# Reading an Interface: A Minibinder Against a DUF3216 Protein

The target is a DUF3216 domain-containing protein from Thermococci, and the binder is a 65-residue minibinder.

Target sequence: MEVVEEIKKLCHELGEEDVVKRIDSFVALNEELESKKGREFIEASIYGFLEGVLITLKGKISDSQQKVKVEELLNEVRYKRKELDARFKKP

Starting binder sequence: SMMFRYALRRYLEAVRAGDQRAVRKYFGLIVKLAFNGDPEAKAYLRRFFGFDDFTIREYDEMLFN

Computed backbone of the complex, before any changes:
């Protein structure tokens, strides 16, 4: 998932190293579980998590270029999640 | 519940330490508590992971079955 690396890069720029660790641990956990439920469910769950991360980061950003980047990533994550959720009838 | 607060503390410690086996163990406990109705565990997973009830149930299955 290319978007994960972009979000982690932004986290490093912001000094949010604990957030990077949370991302890495959740991605690694889901890679362990992928064989049980299939890739699409796992990706949808990761996008939901990343959406929450991006919303939190957006609240901490004052730099205009970083704000633009966060909004672009948030739009991408929401689009990808919506596309996958349609397959699983998520509430 | 006190069990949720214990599980959360151990989970966060495991994340900071990079101990992925402990991460799985204690994240799994949080999921199990939420699946069994612990309101604090449900609120945590909903707020910080975006888990709805369907997703909580699926993760409980993946982690324990």

The site on the target is mostly helical. Phe26, Leu29, Phe41, Ile42 and Phe49 give it a greasy surface, Leu33 adds to this from a loop, and basic residues such as Lys21, Lys37, Arg81 and Lys89 lie around it. The binder meets it with residues from four helices and with the loop just before the fourth. All structures and outcomes here are computational predictions, and none has been measured in the laboratory.

Each round changes the best design so far and compares the result with it.

## Round 1: Met62→Ile

Q: Met62 sits near the end of the binder's helix 4. What happens when it becomes Ile, another greasy residue?

A: The design ranks worse, so Met62 stays. Met62 touches the target's Leu33, Lys36, Lys37, Phe41 and Ile42. Ile62 keeps the first three but loses Phe41 and Ile42, probably because its side chain is shorter. Binder Glu61 also loses its salt bridge with target Lys37, while binder Phe54 gains contact with target Phe88.

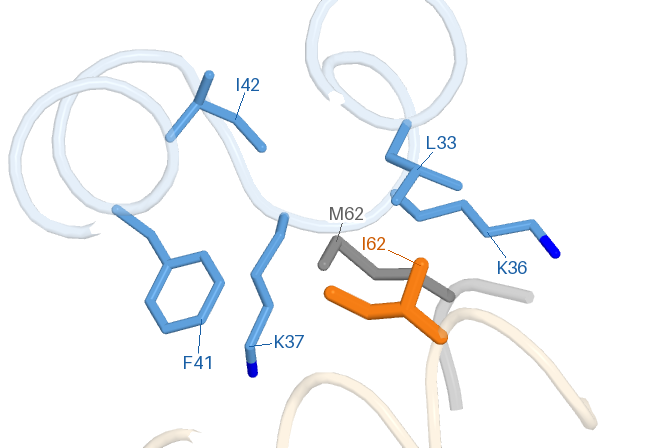
Close-up of binder Met62→Ile, with the old side chain in gray, the new one in orange and the target's Leu33, Lys36, Lys37, Phe41 and Ile42 in blue. These views use one predicted model apiece and draw its polar contacts as dashes; the text counts only contacts that most of the models share.

## Round 2: Tyr59→Arg

Q: Tyr59 is in the middle of helix 4. Can a long, charged Arg take its place?

A: It ranks far worse, and Tyr59 is kept. Tyr59 nestles against the target's Asn30, Leu33, Phe41 and Ser45, with hydrogen bonds to Asn30 and Ser45. With Arg59 the model no longer places the residue reliably, so there are no new contacts to read. A likely reason is that a positive charge suits this partly greasy pocket poorly.

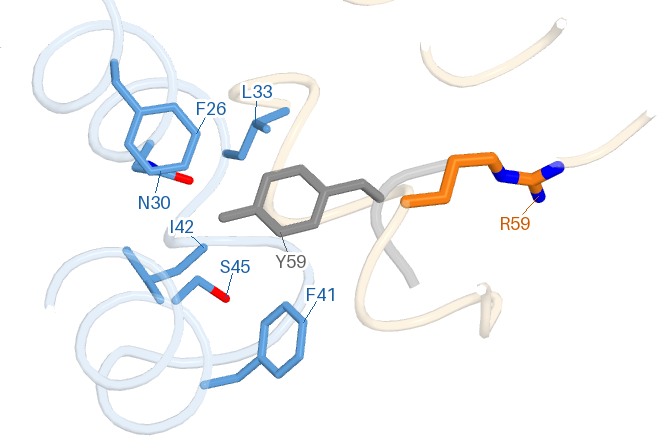
Close-up of binder Tyr59→Arg, with the variant laid onto the earlier design's pose and the target's Phe26, Asn30, Leu33, Phe41, Ile42 and Ser45 drawn.

## Round 3: Thr55→Asp, Met62→Trp, Leu63→Ala

Q: Three mutations fall on helix 4 at once: an acid at 55, a large ring at 62 and a trimmed side chain at 63. Where does the design land?

A: It ranks worse, and none of the three is adopted. Asp55 forms salt bridges with target Arg81 and Lys89, where Thr55 had only grazed Phe41 and Ser45. Trp62, however, touches just Leu29 and Leu33, giving up Lys36, Lys37, Phe41 and Ile42, and Ala63 loses Leu63's contact with Leu33. The lost greasy contact may outweigh the new charge pairs, but the mutations can't be judged separately.

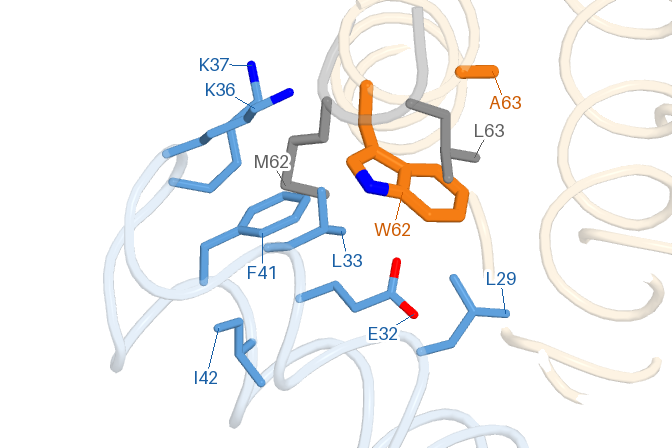
Close-up of binder Met62→Trp and Leu63→Ala, with the target's Leu29, Glu32, Leu33, Lys36, Lys37, Phe41 and Ile42 drawn.

## Round 4: Glu61→Tyr

Q: Glu61 is an acidic residue late in helix 4. What does swapping it for Tyr do?

A: The design ranks about the same, and Glu61 stays. Glu61 makes a salt bridge with target Lys37, while Tyr61 has no lasting contact with the target. That the loss costs so little suggests this charge pair, perhaps exposed to water, contributes little here.

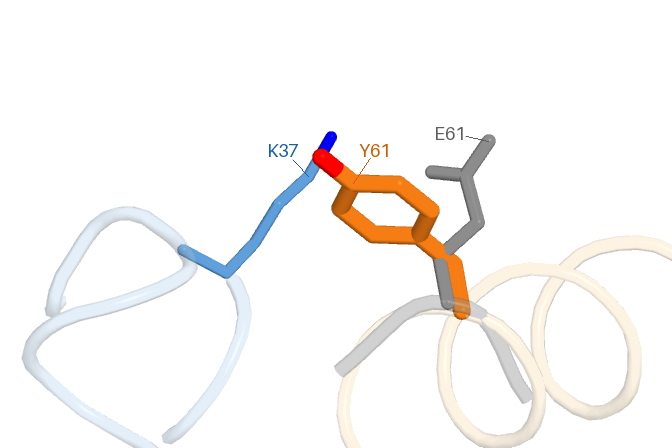
Close-up of binder Glu61→Tyr, with the target's Lys37 drawn.

## Round 5: Gly50→Arg

Q: Gly50 lies in the loop before helix 4 and has no side chain. What if it gains a long, basic one?

A: This design ranks better and becomes the best design so far, carrying Arg50. The backbone of residue 50 hydrogen-bonds to target Arg81 both before and after. What is new is a side chain lying against the target's Gly48, Glu51 and Gly52, and that added contact is the likely benefit. Binder Thr55 also picks up target Phe41.

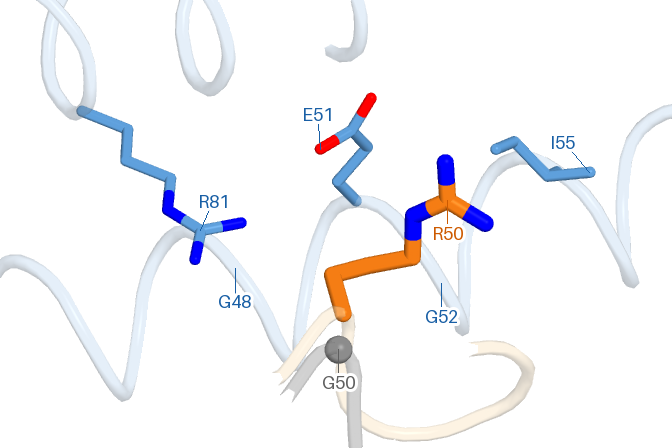
Close-up of binder Gly50→Arg, with the target's Gly48, Glu51, Gly52, Ile55 and Arg81 drawn.

## Round 6: Arg50→Tyr

Q: With Arg50 now in place, does an aromatic ring do as well in the same loop position?

A: It ranks worse, so Arg50 remains. Tyr50 still touches target Gly48 and Glu51 and keeps the backbone hydrogen bond to Arg81, but it loses Gly52. Binder Val23 gains contact with target Ser25. The changes are small; perhaps a stiff ring fits this surface less well than a flexible chain.

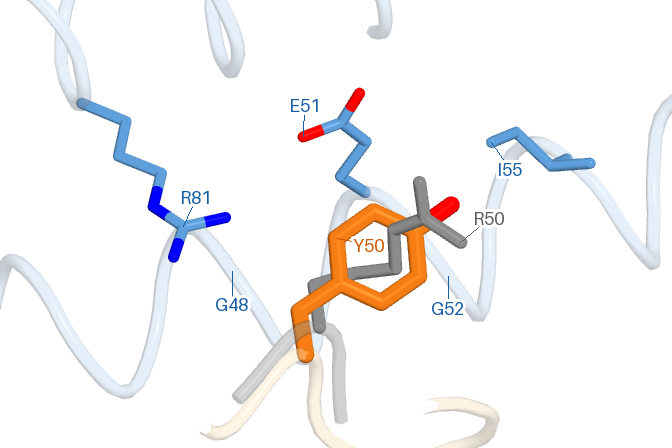
Close-up of binder Arg50→Tyr, with the target's Gly48, Glu51, Gly52, Ile55 and Arg81 drawn.

## Round 7: Phe54→Glu

Q: Phe54 opens helix 4, and a basic target residue, Lys89, is close by. Is an acid a good replacement?

A: The design ranks worse, and Phe54 is kept. Phe54 lies against the target's Phe41, Phe88 and Lys89. Glu54 only brushes Lys89 and forms no salt bridge with it, so the aromatic contacts go with nothing clear in return. Nearby, binder Thr55 loses Phe41 and Met62 loses Ile42.

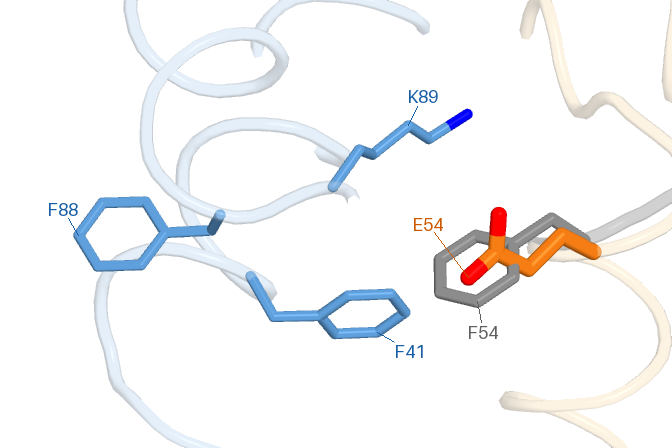
Close-up of binder Phe54→Glu, with the target's Phe41, Phe88 and Lys89 drawn.

## Round 8: Phe49→Met

Q: Binder Phe49, in helix 3, happens to share its number with a target Phe. Can greasy but non-aromatic Met stand in for it?

A: It ranks worse, and the binder's Phe49 stays. Met49 touches the same two target residues, Phe26 and Phe49, and keeps the backbone hydrogen bond to the latter. The contact list therefore explains little, although binder Tyr59 does lose target Phe26. One plausible reason is that an aromatic ring suits two aromatic neighbors better.

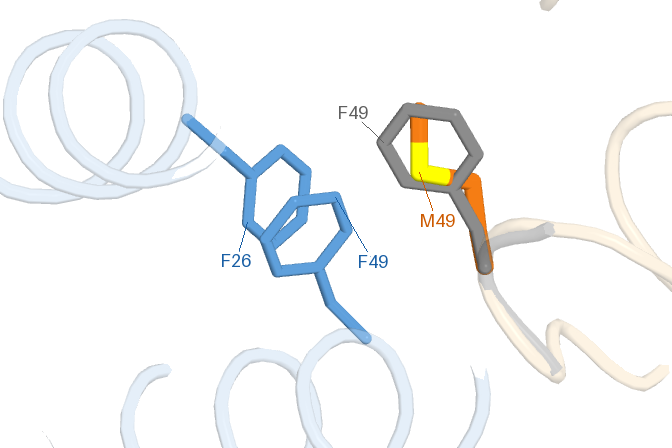
Close-up of binder Phe49→Met, with the target's Phe26 and Phe49 drawn.

## Round 9: Glu61→Asp

Q: Back at position 61, what if the acid is kept but shortened?

A: It ranks about the same, and Glu61 stays. Asp61 holds the salt bridge with target Lys37 and rests against it as well. Binder Glu58 also gains contact with Lys37, while Tyr59 loses its hydrogen bond to Ser45. As with Tyr at this position, the design seems tolerant here.

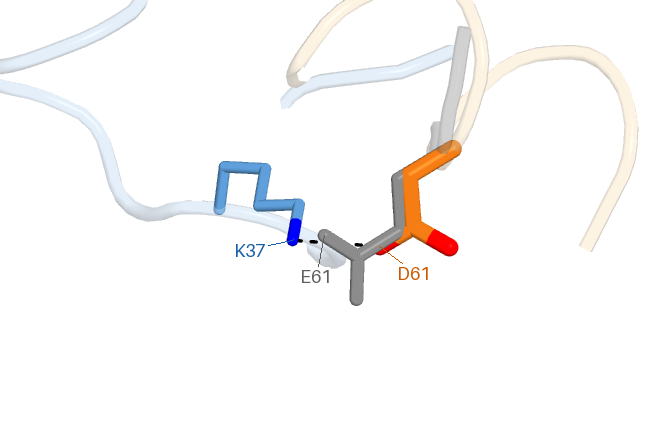
Close-up of binder Glu61→Asp, with the target's Lys37 drawn.

## Round 10: Val15→Thr, Phe49→Gln, Met62→Tyr

Q: This round touches three helices: Val15 in helix 1 becomes Thr, Phe49 in helix 3 becomes Gln and Met62 in helix 4 becomes Tyr. How does the combination fare?

A: It ranks far worse, and all three are dropped. Val15 had contacted target Lys21, Arg22 and Ser25, Phe49 the target's two Phe residues, and Met62 a patch including Leu33 and Phe41. None of the replacements is placed reliably. Losing greasy surface at 15 and 49 may contribute, but no single mutation can be blamed.

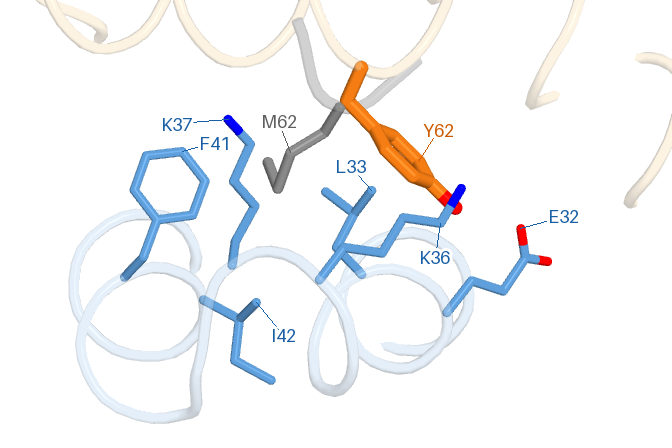
Close-up of binder Met62→Tyr, with the target's Glu32, Leu33, Lys36, Lys37, Phe41 and Ile42 drawn.

## Round 11: Arg50→Tyr, Glu58→Leu, Tyr59→Phe

Q: Tyr returns at position 50, joined by two helix 4 mutations that remove a charge at 58 and a hydroxyl at 59. What is the result?

A: It ranks far worse, so Arg50, Glu58 and Tyr59 all stay. Leu58 still touches target Phe41 but loses Glu58's salt bridge with Lys37. Phe59 keeps Leu33, Phe41 and Ser45 but gives up Phe26, Asn30 and both hydrogen bonds. Tyr50 keeps its neighbors and adds Ile55. The lost charge pair may matter, but the three effects are entangled.

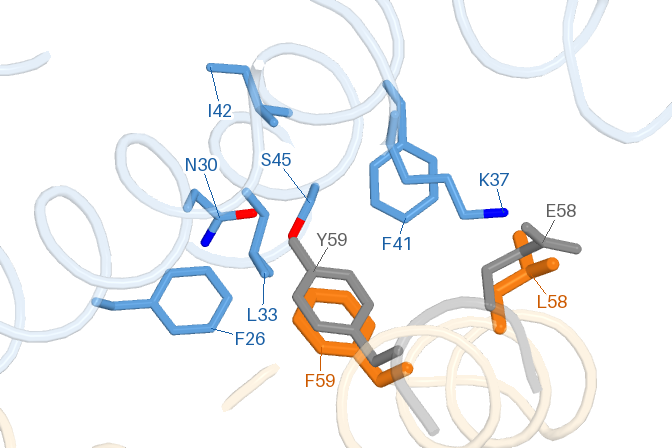
Close-up of binder Tyr59→Phe and Glu58→Leu, with the target's Phe26, Asn30, Leu33, Lys37, Phe41, Ile42 and Ser45 drawn.

## Round 12: Val23→Met, Phe49→Ala, Phe54→Met

Q: One side chain grows, at Val23 in helix 2, while two aromatic ones are replaced, at 49 and 54. Does the interface hold?

A: It ranks far worse, and the earlier residues remain. None of the three new side chains is placed with confidence. Val23 had only grazed target Ser25, whereas Phe49 and Phe54 both rested on aromatic target residues. Losing two rings together is a reasonable suspect, though not an isolated one.

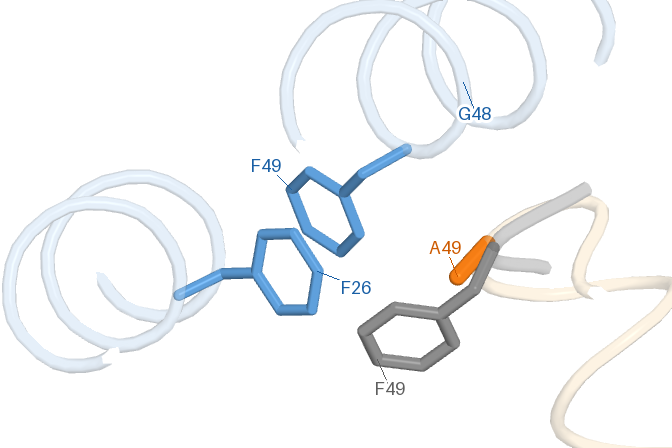
Close-up of binder Phe49→Ala, with the target's Phe26, Gly48 and Phe49 drawn.

## Round 13: Phe49→Met, Arg50→Ser, Met62→Gln

Q: Met returns at 49, now alongside a small polar Ser at 50 and a polar Gln at 62. What follows?

A: The design ranks far worse, and nothing is carried forward. Met49 again keeps its contacts. Ser50 hydrogen-bonds to the backbone of target Gly48 but no longer reaches Glu51 or Gly52. Gln62 keeps Leu33 and Lys37 but loses Phe41 and Ile42. Reduced greasy contact at 62 is one likely factor among several.

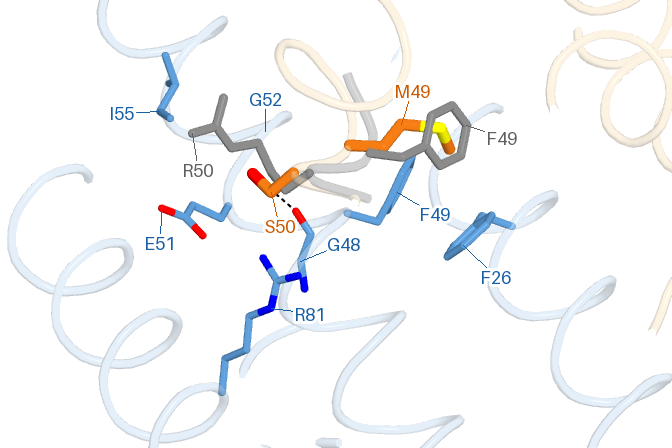
Close-up of binder Arg50→Ser and Phe49→Met, with the target's Phe26, Gly48, Phe49, Glu51, Gly52, Ile55 and Arg81 drawn.

## Round 14: Val15→His, Arg24→Trp, Arg50→His

Q: Three aromatic side chains arrive together, at 15 in helix 1, 24 in helix 2 and 50 in the loop. Are they welcome?

A: They rank far worse as a set, and all three are rejected. His15 keeps only target Arg22, losing Lys21 and Ser25. Trp24 still covers Leu29 but cannot replace Arg24's salt bridge with Glu32. His50 hydrogen-bonds to the backbone of Gly48 but loses Gly52. The missing charge pair may be part of the cause.

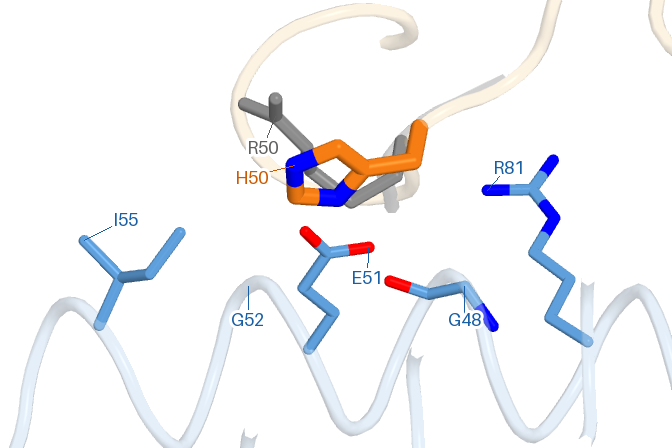
Close-up of binder Arg50→His, with the target's Gly48, Glu51, Gly52, Ile55 and Arg81 drawn.

## Round 15: Tyr59→Phe

Q: Tyr59→Phe has appeared in company. What does it do alone?

A: It ranks about the same, and Tyr59 stays. Phe59 loses the hydrogen bonds to target Asn30 and Ser45, along with contact to Phe26 and Asn30, yet still covers Leu33, Phe41 and Ser45. The ring probably matters more than the hydroxyl.

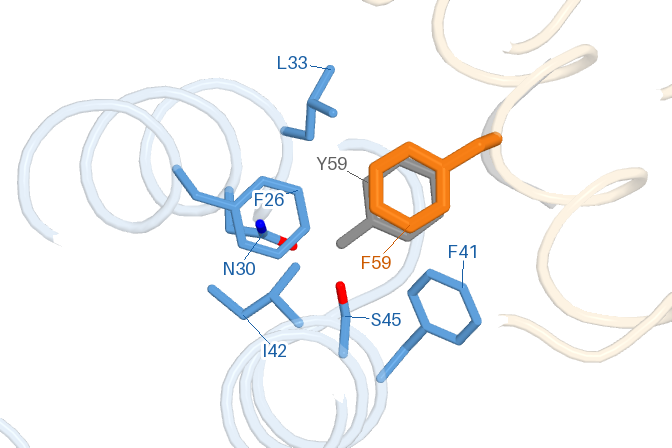
Close-up of binder Tyr59→Phe, with the target's Phe26, Asn30, Leu33, Phe41, Ile42 and Ser45 drawn.

## Round 16: Gln20→Leu, Arg50→Leu, Asp60→Tyr

Q: Leu replaces Gln20 in helix 2 and Arg50 in the loop, while Tyr replaces Asp60 in helix 4. How does this trio compare?

A: It ranks better, and all three mutations enter the best design so far. Leu20 trades a hydrogen bond to the backbone of target Ser25 for contact with Leu29, while keeping Ala28. Leu50 holds everything Arg50 held: Gly48, Glu51, Gly52 and the backbone hydrogen bond to Arg81. Residue 60 has no steady target contact before or after. Greasier contact at 20 may help, but the gain belongs to the set.

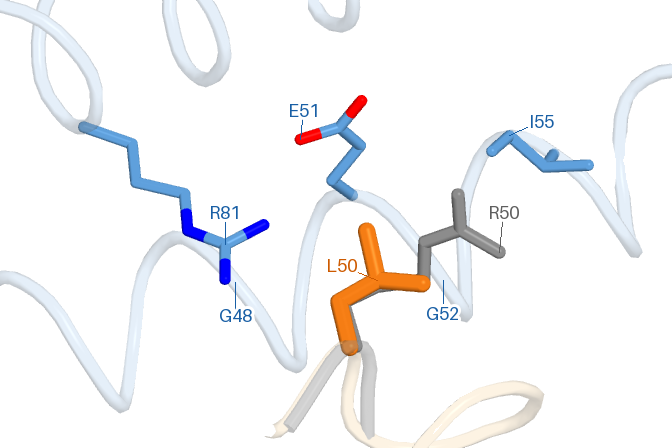
Close-up of binder Arg50→Leu, with the target's Gly48, Glu51, Gly52, Ile55 and Arg81 drawn.

## The best design overall

The design from Round 16 is the best overall. It differs from the start by Gln20→Leu, Gly50→Leu and Asp60→Tyr, and it ranks far better than the start.

Final binder sequence: SMMFRYALRRYLEAVRAGDLRAVRKYFGLIVKLAFNGDPEAKAYLRRFFLFDDFTIREYYEMLFN

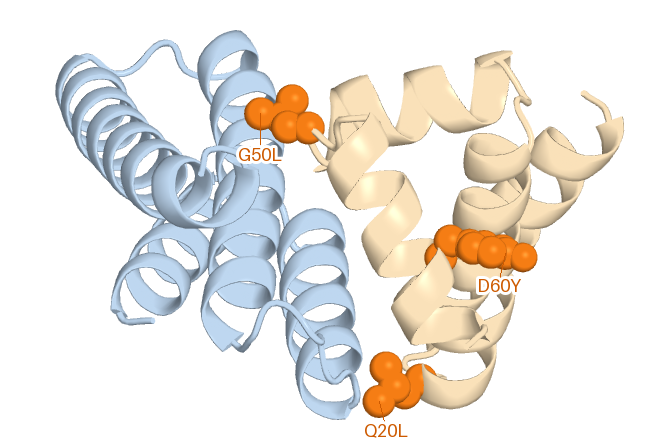
The whole final complex, with the target in pale blue, the binder in pale orange and the side chains that differ from the start as orange spheres.

## What this target wants from a binder

The predictions favor a greasy, partly aromatic helix 4. Position 59 wants an aromatic ring over target Leu33 and Phe41: Phe nearly matches Tyr, while Arg fares far worse. Position 62 favors flexible Met, which reaches Phe41 and Ile42; Ile alone is worse, and Trp, Tyr and Gln appear only in losing combinations. Position 54 favors Phe over Glu, despite the nearby lysine.

In helix 3, position 49 wants Phe against target Phe26 and Phe49. Met alone is worse, and Gln and Ala appear only in sets that fare far worse.

In the loop, position 50 benefits from a side chain that reaches Gly48, Glu51 and Gly52. Arg clearly improves on Gly, and Leu belongs to the best design, though it was never tried alone there. Tyr is worse than Arg, and Ser and His occur only in poor combinations.

Other lessons are more tentative. Leu20 comes with a winning set, and keeping Val15 and Arg24 looks prudent, since their replacements were tried only in failing groups. Position 61 tolerates change, so its salt bridge with Lys37 looks dispensable. Overall, the predictions advise against putting charge into the greasy patch, or giving up well-fitted contact there for a new polar interaction.